# Binding a charged surface on an Mrr domain

How can a small protein grip a surface where arginines sit close to acidic residues, with exposed nonpolar side chains among them? It must pair opposite charges, limit repulsion and cover the nonpolar patches, all in competition with water. That is the problem posed by this site on a type IV restriction endonuclease Mrr domain-containing protein from Chloroflexales. All structures and outcomes here are computed predictions, not assay results.

Target sequence: MTPASPNLSNLVREAGYKLIRIDQLRANRWLIMAESVEGKVLILAQQRPLIGAADVQDLAEQLRLTRVPIGYLLALGGRFSPEAQRTTAELRQPRIVLCGKIPPVDDAPRSAPSLEAI

Starting minibinder: SSLRDELIEDVEFYIKKMKKNGITDSKKLEEALEKFKEKGDLKTTRELRKEFRKFHNKNIKKIAKKSKDAAIVIYALKFRIERELKELLKELQ

Predicted starting complex, target first:
Amino acid sequence: MTPASPNLSNLVREAGYKLIRIDQLRANRWLIMAESVEGKVLILAQQRPLIGAADVQDLAEQLRLTRVPIGYLLALGGRFSPEAQRTTAELRQPRIVLCGKIPPVDDAPRSAPSLEAI
Amino acid sequence: SSLRDELIEDVEFYIKKMKKNGITDSKKLEEALEKFKEKGDLKTTRELRKEFRKFHNKNIKKIAKKSKDAAIVIYALKFRIERELKELLKELQ
Repeated sequence: MTPASPNLSNLVREAGYKLIRIDQLRANRWLIMAESVEGKVLILAQQRPLIGAADVQDLAEQLRLTRVPIGYLLALGGRFSPEAQRTTAELRQPRIVLCGKIPPVDDAPRSAPSLEAI
Repeated sequence: SSLRDELIEDVEFYIKKMKKNGITDSKKLEEALEKFKEKGDLKTTRELRKEFRKFHNKNIKKIAKKSKDAAIVIYALKFRIERELKELLKELQ
């Protein structure tokens, strides 16, 4: 029995982004392209208990393919493994943010802020 | 819950997406998947990877010529399947 799909378009809009497209990759996994005045973001949303380092790497490959500079790995009710957290923290480019909700557009990181922040 | 179950589901969804994009010559890949579902051993995993790569490489350019967006989705599934195959082969060796 496939679980009910989350209302992803509403989540994207509530965060302040314009939804470009949602593509379902499997019953509990979606690839979302969204846009703001700052540019495009790619969201890999997953409804599963544990999100690992491989999920970070998959989003990184998609960001490289699409040339989108920032991606959100979105946990819909699950958590991130220590390996996912470490992999993300060590990644310089592309920039990936692990999140439990889509970061509001006003609070979103900018491309390459880590080079200037410290 | 298992890496084997995730791989099976991802390959099945990949085949469905390819068929949705007009690519229906998936019989050899489907047969390799069925053997993998029966045994899930090193031999059937290697054969699944071989047939998956042959099928993907044969057909991805056809998808990309018709739709860049469709190709992006197919690549997302391909990246994940390749990682799952790599991890599973590490476990089996």

The binder meets the target through helices 1 and 4. Each mutant is made from the best design so far and compared with it, and its mutations carry forward only where stated.

## Glu9 to Arg and Phe79 to Ala

In which direction do these mutations shift affinity for the target?

Prediction: Downward; affinity likely drops sharply. In the starting binder, Glu9 forms a salt bridge with target Arg26, and Phe79 rests against target Glu61 and Gln62. The mutant cannot be placed reliably on the target. Charge repulsion and lost packing are both plausible causes.

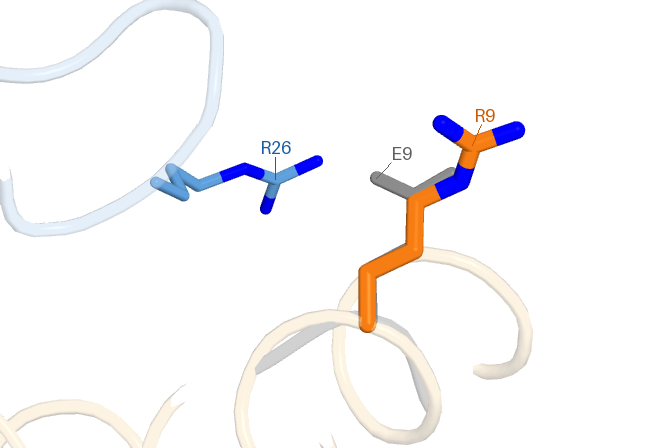
Glu9 to Arg, laid onto the earlier design's pose near target Arg26, with the old side chain gray, the new one orange and the target blue. Dashes in these pictures mark polar contacts in a single prediction; a bond that most other predictions lack is treated as absent in the text.

## Phe79 to Gly and Arg80 to Lys

Does this pair help or harm binding?

Prediction: It harms binding greatly, leaving no dependable bound arrangement. Binder Arg80 normally lies against target Arg29 and bridges to Asp55 and Asp58. Lysine keeps the charge but lacks arginine's broad hydrogen-bonding head, while glycine removes the neighbouring ring and may loosen helix 4.

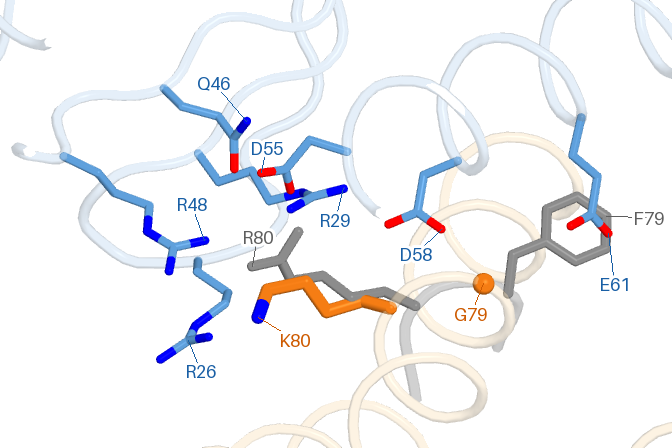
Arg80 to Lys and Phe79 to Gly, with target Arg29, Asp55, Asp58 and Glu61.

## Glu9 to Leu and Arg80 to Gln

What is the expected affinity change for this mutant?

Prediction: A decrease. Binder Leu9 makes no steady contact, giving up the bridge to target Arg26. Binder Gln80 hydrogen-bonds to target Arg29 but loses both aspartate bridges, and binder Phe13 and Arg83 shed some packing. Removing a positive charge from beside the target's arginines apparently does not repay these losses.

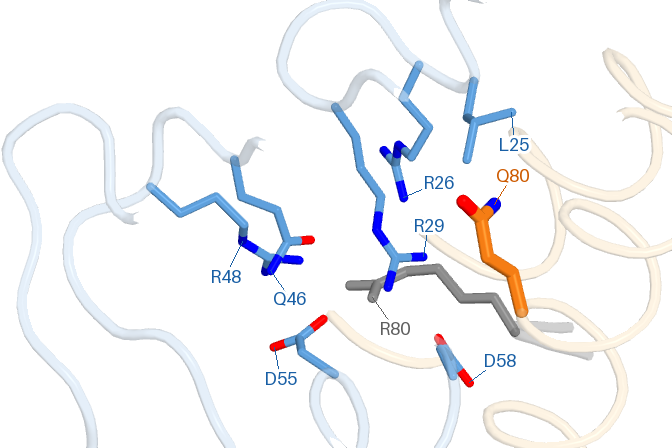
Arg80 to Gln, with target Arg26, Arg29, Arg48, Asp55 and Asp58.

## Phe79 to Ala and Arg83 to Tyr

Which way does affinity move with these mutations?

Prediction: Steeply downward, with no clear binding position. Binder Arg83 ordinarily bridges to target Asp58 and Glu61 and hydrogen-bonds to Gln57. Tyrosine cannot supply that charge, and alanine covers less surface than phenylalanine, so both may weaken the hold on the same target helix.

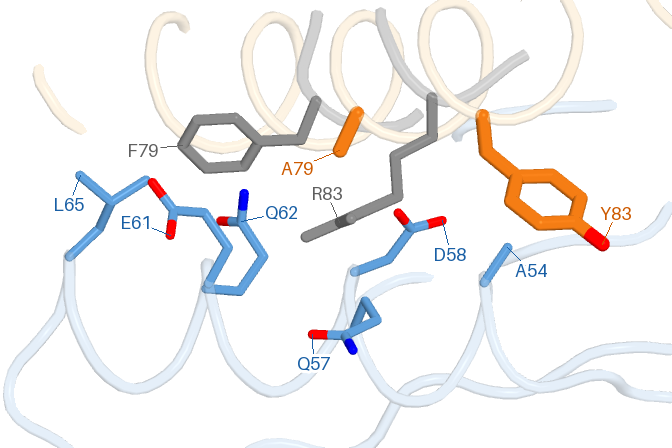
Arg83 to Tyr and Phe79 to Ala, with target Gln57, Asp58, Glu61 and Gln62.

## Phe13 to Asp and Phe79 to Met

Is binding helped or harmed here?

Prediction: Badly harmed, and the mutant's placement is uncertain. Binder Phe13 lies across target Gln24, Leu25 and Arg26, where aspartate would be costly to bury. Methionine keeps position 79 nonpolar but is more flexible. Their effects cannot be separated.

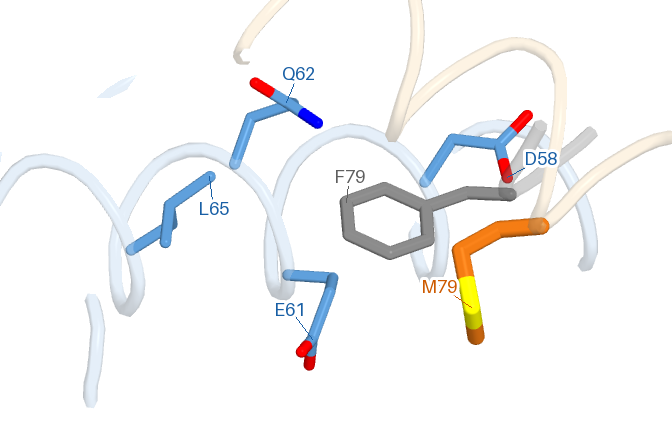
Phe79 to Met, with target Asp58, Glu61, Gln62 and Leu65.

## Glu6 to Asp and Tyr75 to Phe

What change in affinity is expected from this pair?

Prediction: None to speak of. Binder Asp6 keeps the salt bridge to target Arg48 and also reaches Arg26. Binder Phe75 covers target Leu65 as tyrosine does, suggesting that the hydroxyl is dispensable. Neither mutation is kept.

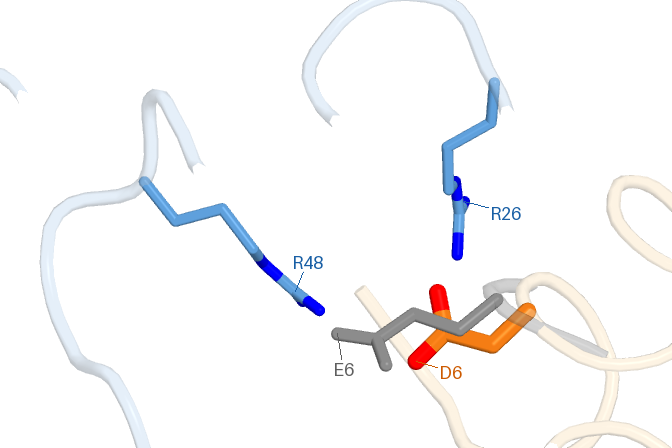
Glu6 to Asp, with target Arg26 and Arg48.

## Glu9 to Ala and Ile72 to Val

In which direction does this pair shift affinity?

Prediction: Neither direction; affinity is likely about the same. Binder Ala9 only grazes target Arg26, while binder Val72 stays against target Thr66 and also meets Leu65. The Glu9 bridge seems expendable here, perhaps because binder Asp10 also pairs with Arg26.

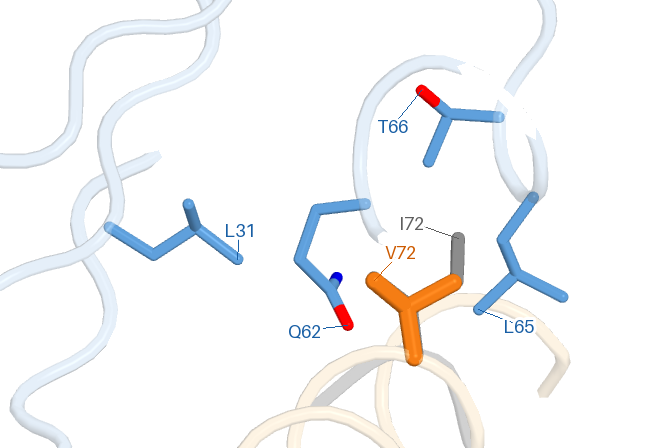
Ile72 to Val, with target Leu31, Gln62, Leu65 and Thr66.

## Glu31 to Asn and Arg80 to Gly

Do these mutations help or harm binding?

Prediction: They harm it severely, and no convincing complex emerges. Binder Glu31, on helix 2, has no steady target contact. The likelier cause is glycine, which cannot bridge to target Asp55 and Asp58 and tends to destabilize helices.

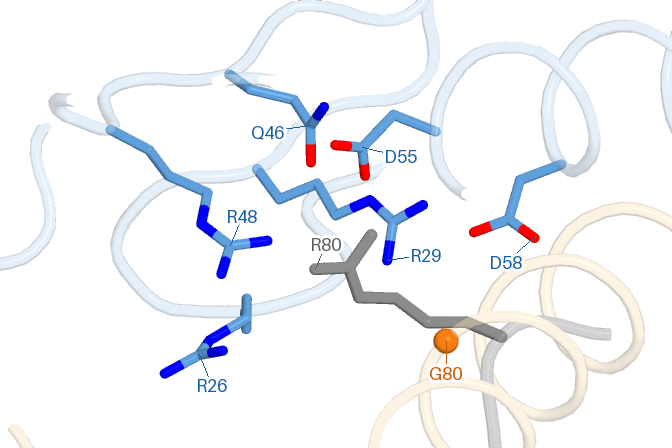
Arg80 to Gly, with target Arg29, Asp55 and Asp58.

## Phe79 to Lys and Arg80 to Gln

How is affinity expected to change in this mutant?

Prediction: It decreases, and the binding geometry is unresolved. Binder Lys79 could in principle pair with target Glu61, but that possibility apparently does not offset losing the ring's packing and the salt bridges of binder Arg80.

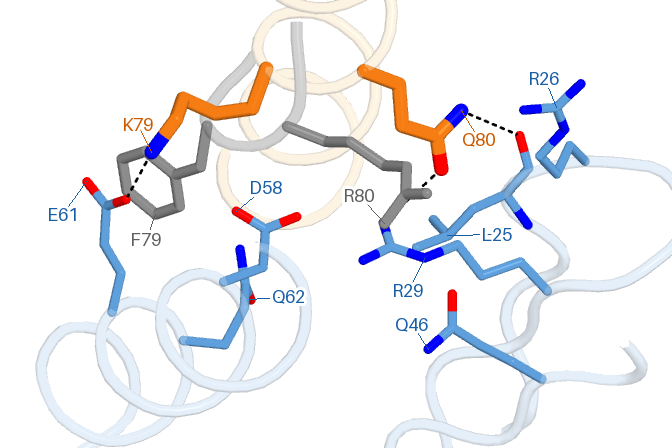
Arg80 to Gln and Phe79 to Lys, with target Arg29, Asp58, Glu61 and Gln62.

## Leu77 to Val and Arg83 to Met

Which way do these mutations push affinity?

Prediction: Far downward, with no trustworthy fit. Binder Leu77 touches target Leu25, which the shorter valine may struggle to reach. Methionine preserves much of arginine's length but cannot pair with the charges of target Asp58 and Glu61.

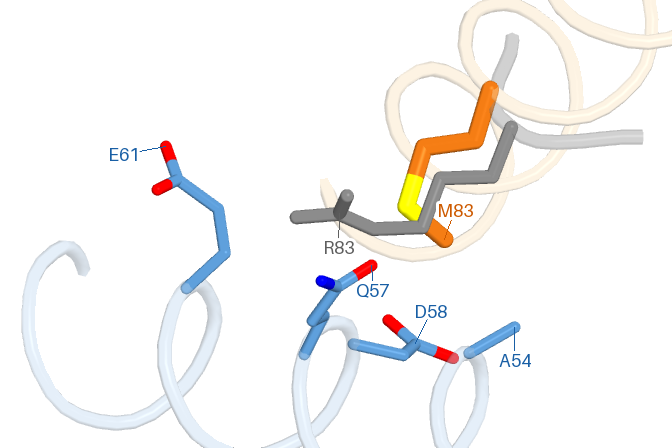
Arg83 to Met, with target Ala54, Gln57, Asp58 and Glu61.

## Asp69 to Ala and Leu77 to Arg

Does this combination help or harm binding?

Prediction: It does great harm, and the new contacts cannot be assigned. Alanine removes the binder's bridge to target Arg21. Arginine brings a positive charge to target Leu25, near Arg26 and Arg29, probably an unfavorable setting.

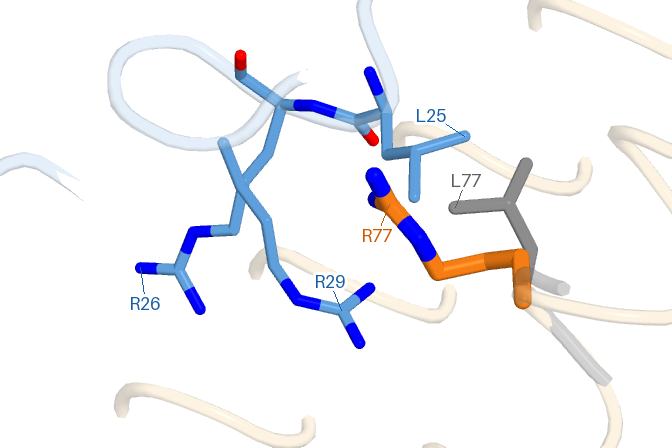
Leu77 to Arg, laid onto the earlier design's pose, with target Leu25, Arg26 and Arg29.

## Glu6 to Asp and Leu77 to Phe

What is the expected affinity change for this pair?

Prediction: An increase. Binder Phe77 rests on target Leu25, as leucine does, and its larger ring may fill the space better. The contacts alone do not explain the gain: Asp6 loses target Arg48 and only brushes Arg26, while binder Phe13 and Ala76 lose some packing. Asp6 also appears in an earlier neutral pair, which points tentatively to Phe77. Both mutations carry forward in what is now the best design so far.

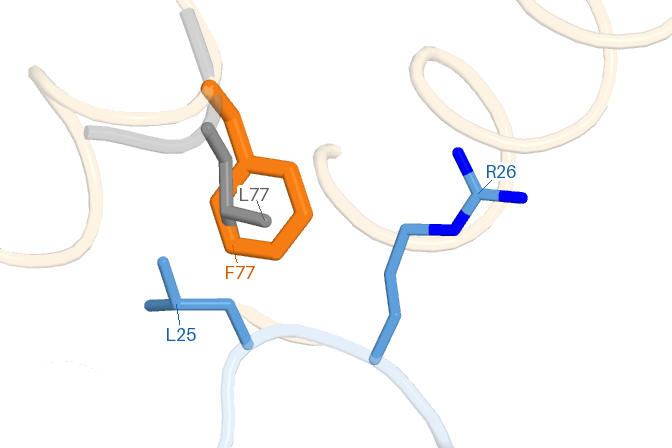
Leu77 to Phe, with target Leu25 and Arg26.

## Asp69 to Glu and Arg83 to Lys

In which direction does affinity shift here?

Prediction: Sharply downward, without a well-defined complex. In the best design so far, Asp69 pairs with target Arg21, while Arg83 bridges to target Asp58 and hydrogen-bonds to the backbone of Ala54. Both mutations preserve charge, so reach or shape probably matters at one or both positions.

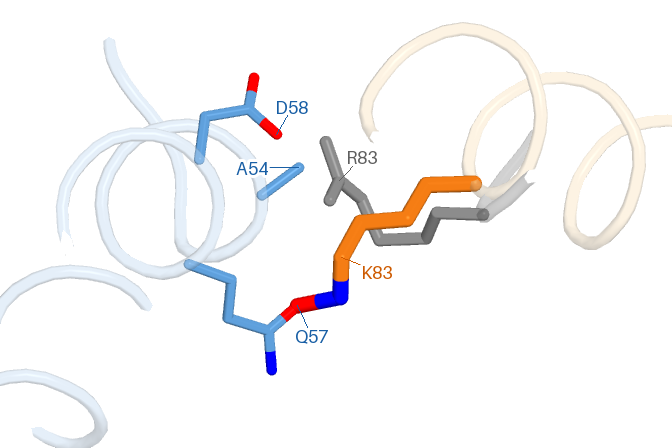
Arg83 to Lys, with target Ala54, Gln57 and Asp58.

## Glu9 to Ala and Val73 to Ser

Is this pair helpful or harmful to binding?

Prediction: Very harmful, and where the mutant sits is unclear. Binder Val73 lies against target Asp23, and serine offers less packing surface. Because Ala9 is tolerated in an earlier mutant despite losing its bridge to target Arg26, suspicion falls mainly on serine.

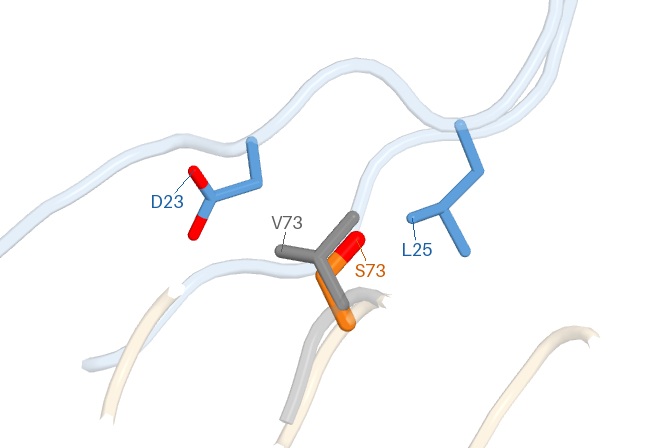
Val73 to Ser, laid onto the earlier design's pose, with target Asp23 and Leu25.

## Ala76 to Asp and Arg83 to Gln

What affinity change should these mutations bring?

Prediction: A large decrease, with no reliable placement. Binder Ala76 sits against target Leu25, so aspartate may force a charge into a tight space near target Asp58. Glutamine meanwhile forfeits the salt bridge to that same Asp58.

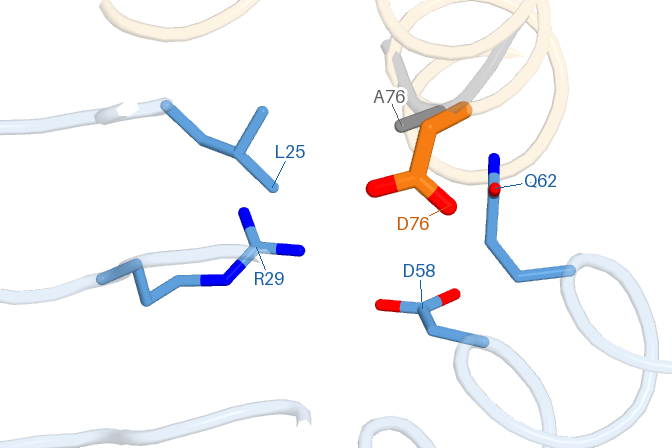
Ala76 to Asp, laid onto the earlier design's pose, with target Leu25, Arg29, Asp58 and Gln62.

## Lys27 to Gly and Phe79 to Ile

Which way does this pair move affinity?

Prediction: Upward; affinity likely rises greatly. In the best design so far, Phe79 touches only target Glu61, whereas Ile79 fits against Asp58, Glu61 and Gln62. Elsewhere, binder Lys17 gains a bridge to target Asp23, binder Phe13 regains target Leu25 as binder Ala76 leaves it, and binder Asp69 trades target Arg21 for Met33.

Compact, branched isoleucine may let the helices settle together better. Binder position 27 has no steady target contact before or after, though glycine could act through the fold. Both mutations carry forward, making this the best design so far.

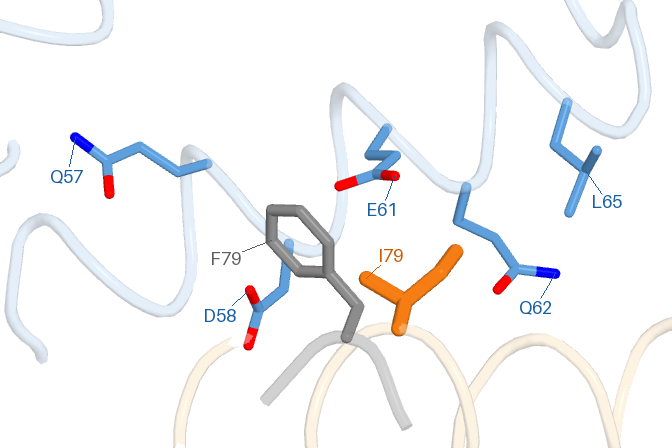
Phe79 to Ile, with target Asp58, Glu61 and Gln62.

## Ser67 to Trp and Phe77 to Leu

Do these mutations help binding or harm it?

Prediction: They harm it greatly. Binder Ser67, in a loop, skims target Arg21, and tryptophan finds no lasting contact. Binder Leu77 still meets target Leu25, now joined by binder Ala76, but binder Lys17 loses target Asp23 and binder Asp69 loses target Met33 and Lys40. This fits a role for the Phe77 ring in seating the binder, although tryptophan may also be disruptive.

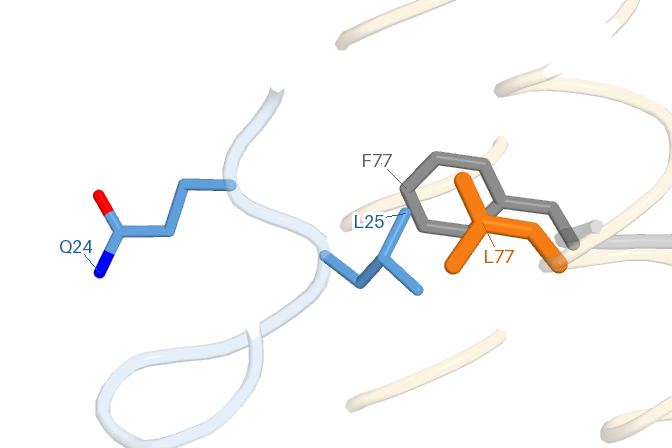
Phe77 to Leu, with target Gln24 and Leu25.

## Glu9 to Val and Ser67 to Ile

What is the expected effect of this pair on affinity?

Prediction: A large decrease, with the bound structure in doubt. Valine removes the bridge to target Arg26, but so does the tolerated alanine, so that loss is an incomplete explanation. Valine's poor fit to helices, or extra bulk in the binder's loop near target Arg21, may contribute.

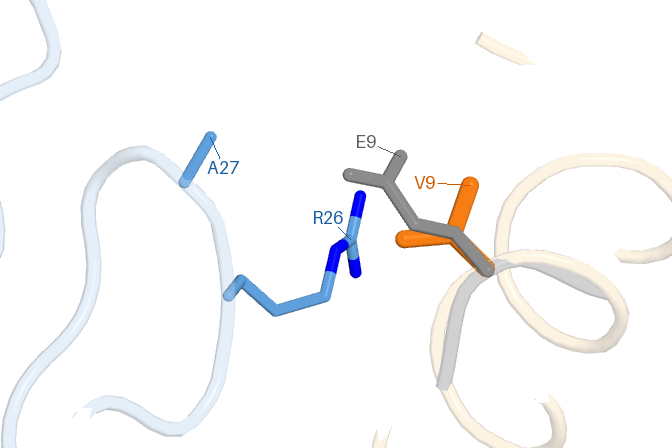
Glu9 to Val, laid onto the earlier design's pose, with target Arg26 and Ala27.

## Asp69 to Gly and Arg83 to Tyr

In which direction do these mutations take affinity?

Prediction: Far downward, with no settled binding mode. Binder Asp69 rests on target Met33 and pairs with Lys40, while binder Arg83 pairs with target Asp58. The mutant removes both charges, probably loosening helix 4 at both ends of its contact surface.

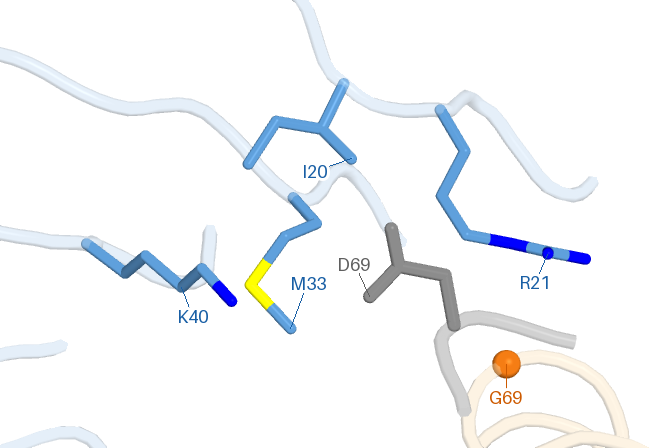
Asp69 to Gly, with target Ile20, Arg21, Met33 and Lys40.

## What this target wants from a binder

The best design overall carries Glu6 to Asp, Lys27 to Gly, Leu77 to Phe and Phe79 to Ile, and is predicted to bind far better than the starting binder.

Final sequence: SSLRDDLIEDVEFYIKKMKKNGITDSGKLEEALEKFKEKGDLKTTRELRKEFRKFHNKNIKKIAKKSKDAAIVIYAFKIRIERELKELLKELQ

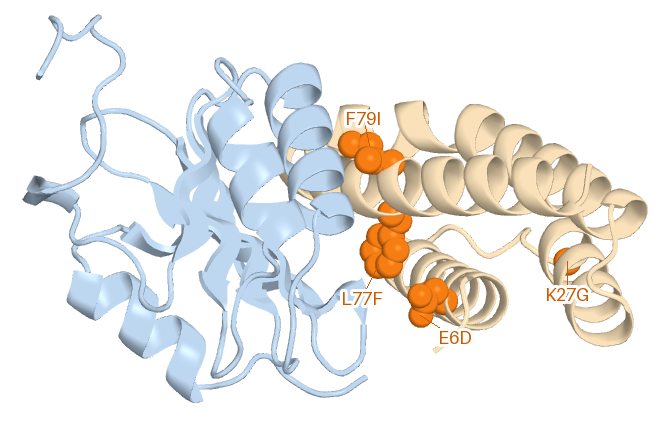
The final complex, with the target pale blue, the binder pale orange and side chains that differ from the start as orange spheres.

The predictions favor a nonpolar centre flanked by matched charges, although paired mutations make each position's role an inference. In the centre, binder Phe13 and Phe77 cover target Leu25, binder Val73 meets target Asp23, and binder Ile79 fits against target Asp58, Glu61 and Gln62. Binder positions 72 and 75, by target Thr66 and Leu65, accept similar nonpolar replacements.

Among the charges, the predictions favor arginine at binder positions 80 and 83, facing the target's acidic Asp55 and Asp58 patch. Every mutant replacing either fares worse, even with lysine. In the final model, binder Asp69 pairs with target Lys40, and binder Lys17 with target Asp23. Binder Asp6, Glu9 and Asp10 surround target Arg26 and appear partly redundant.

The predictions argue against glycine in the contact face of helix 4, very small residues at binder position 79, a small polar residue at 73, charges at 13, 76, 77 or 79, and perhaps bulk at 67. They favor refining the shape of the nonpolar side chains while keeping the arginine salt bridges intact.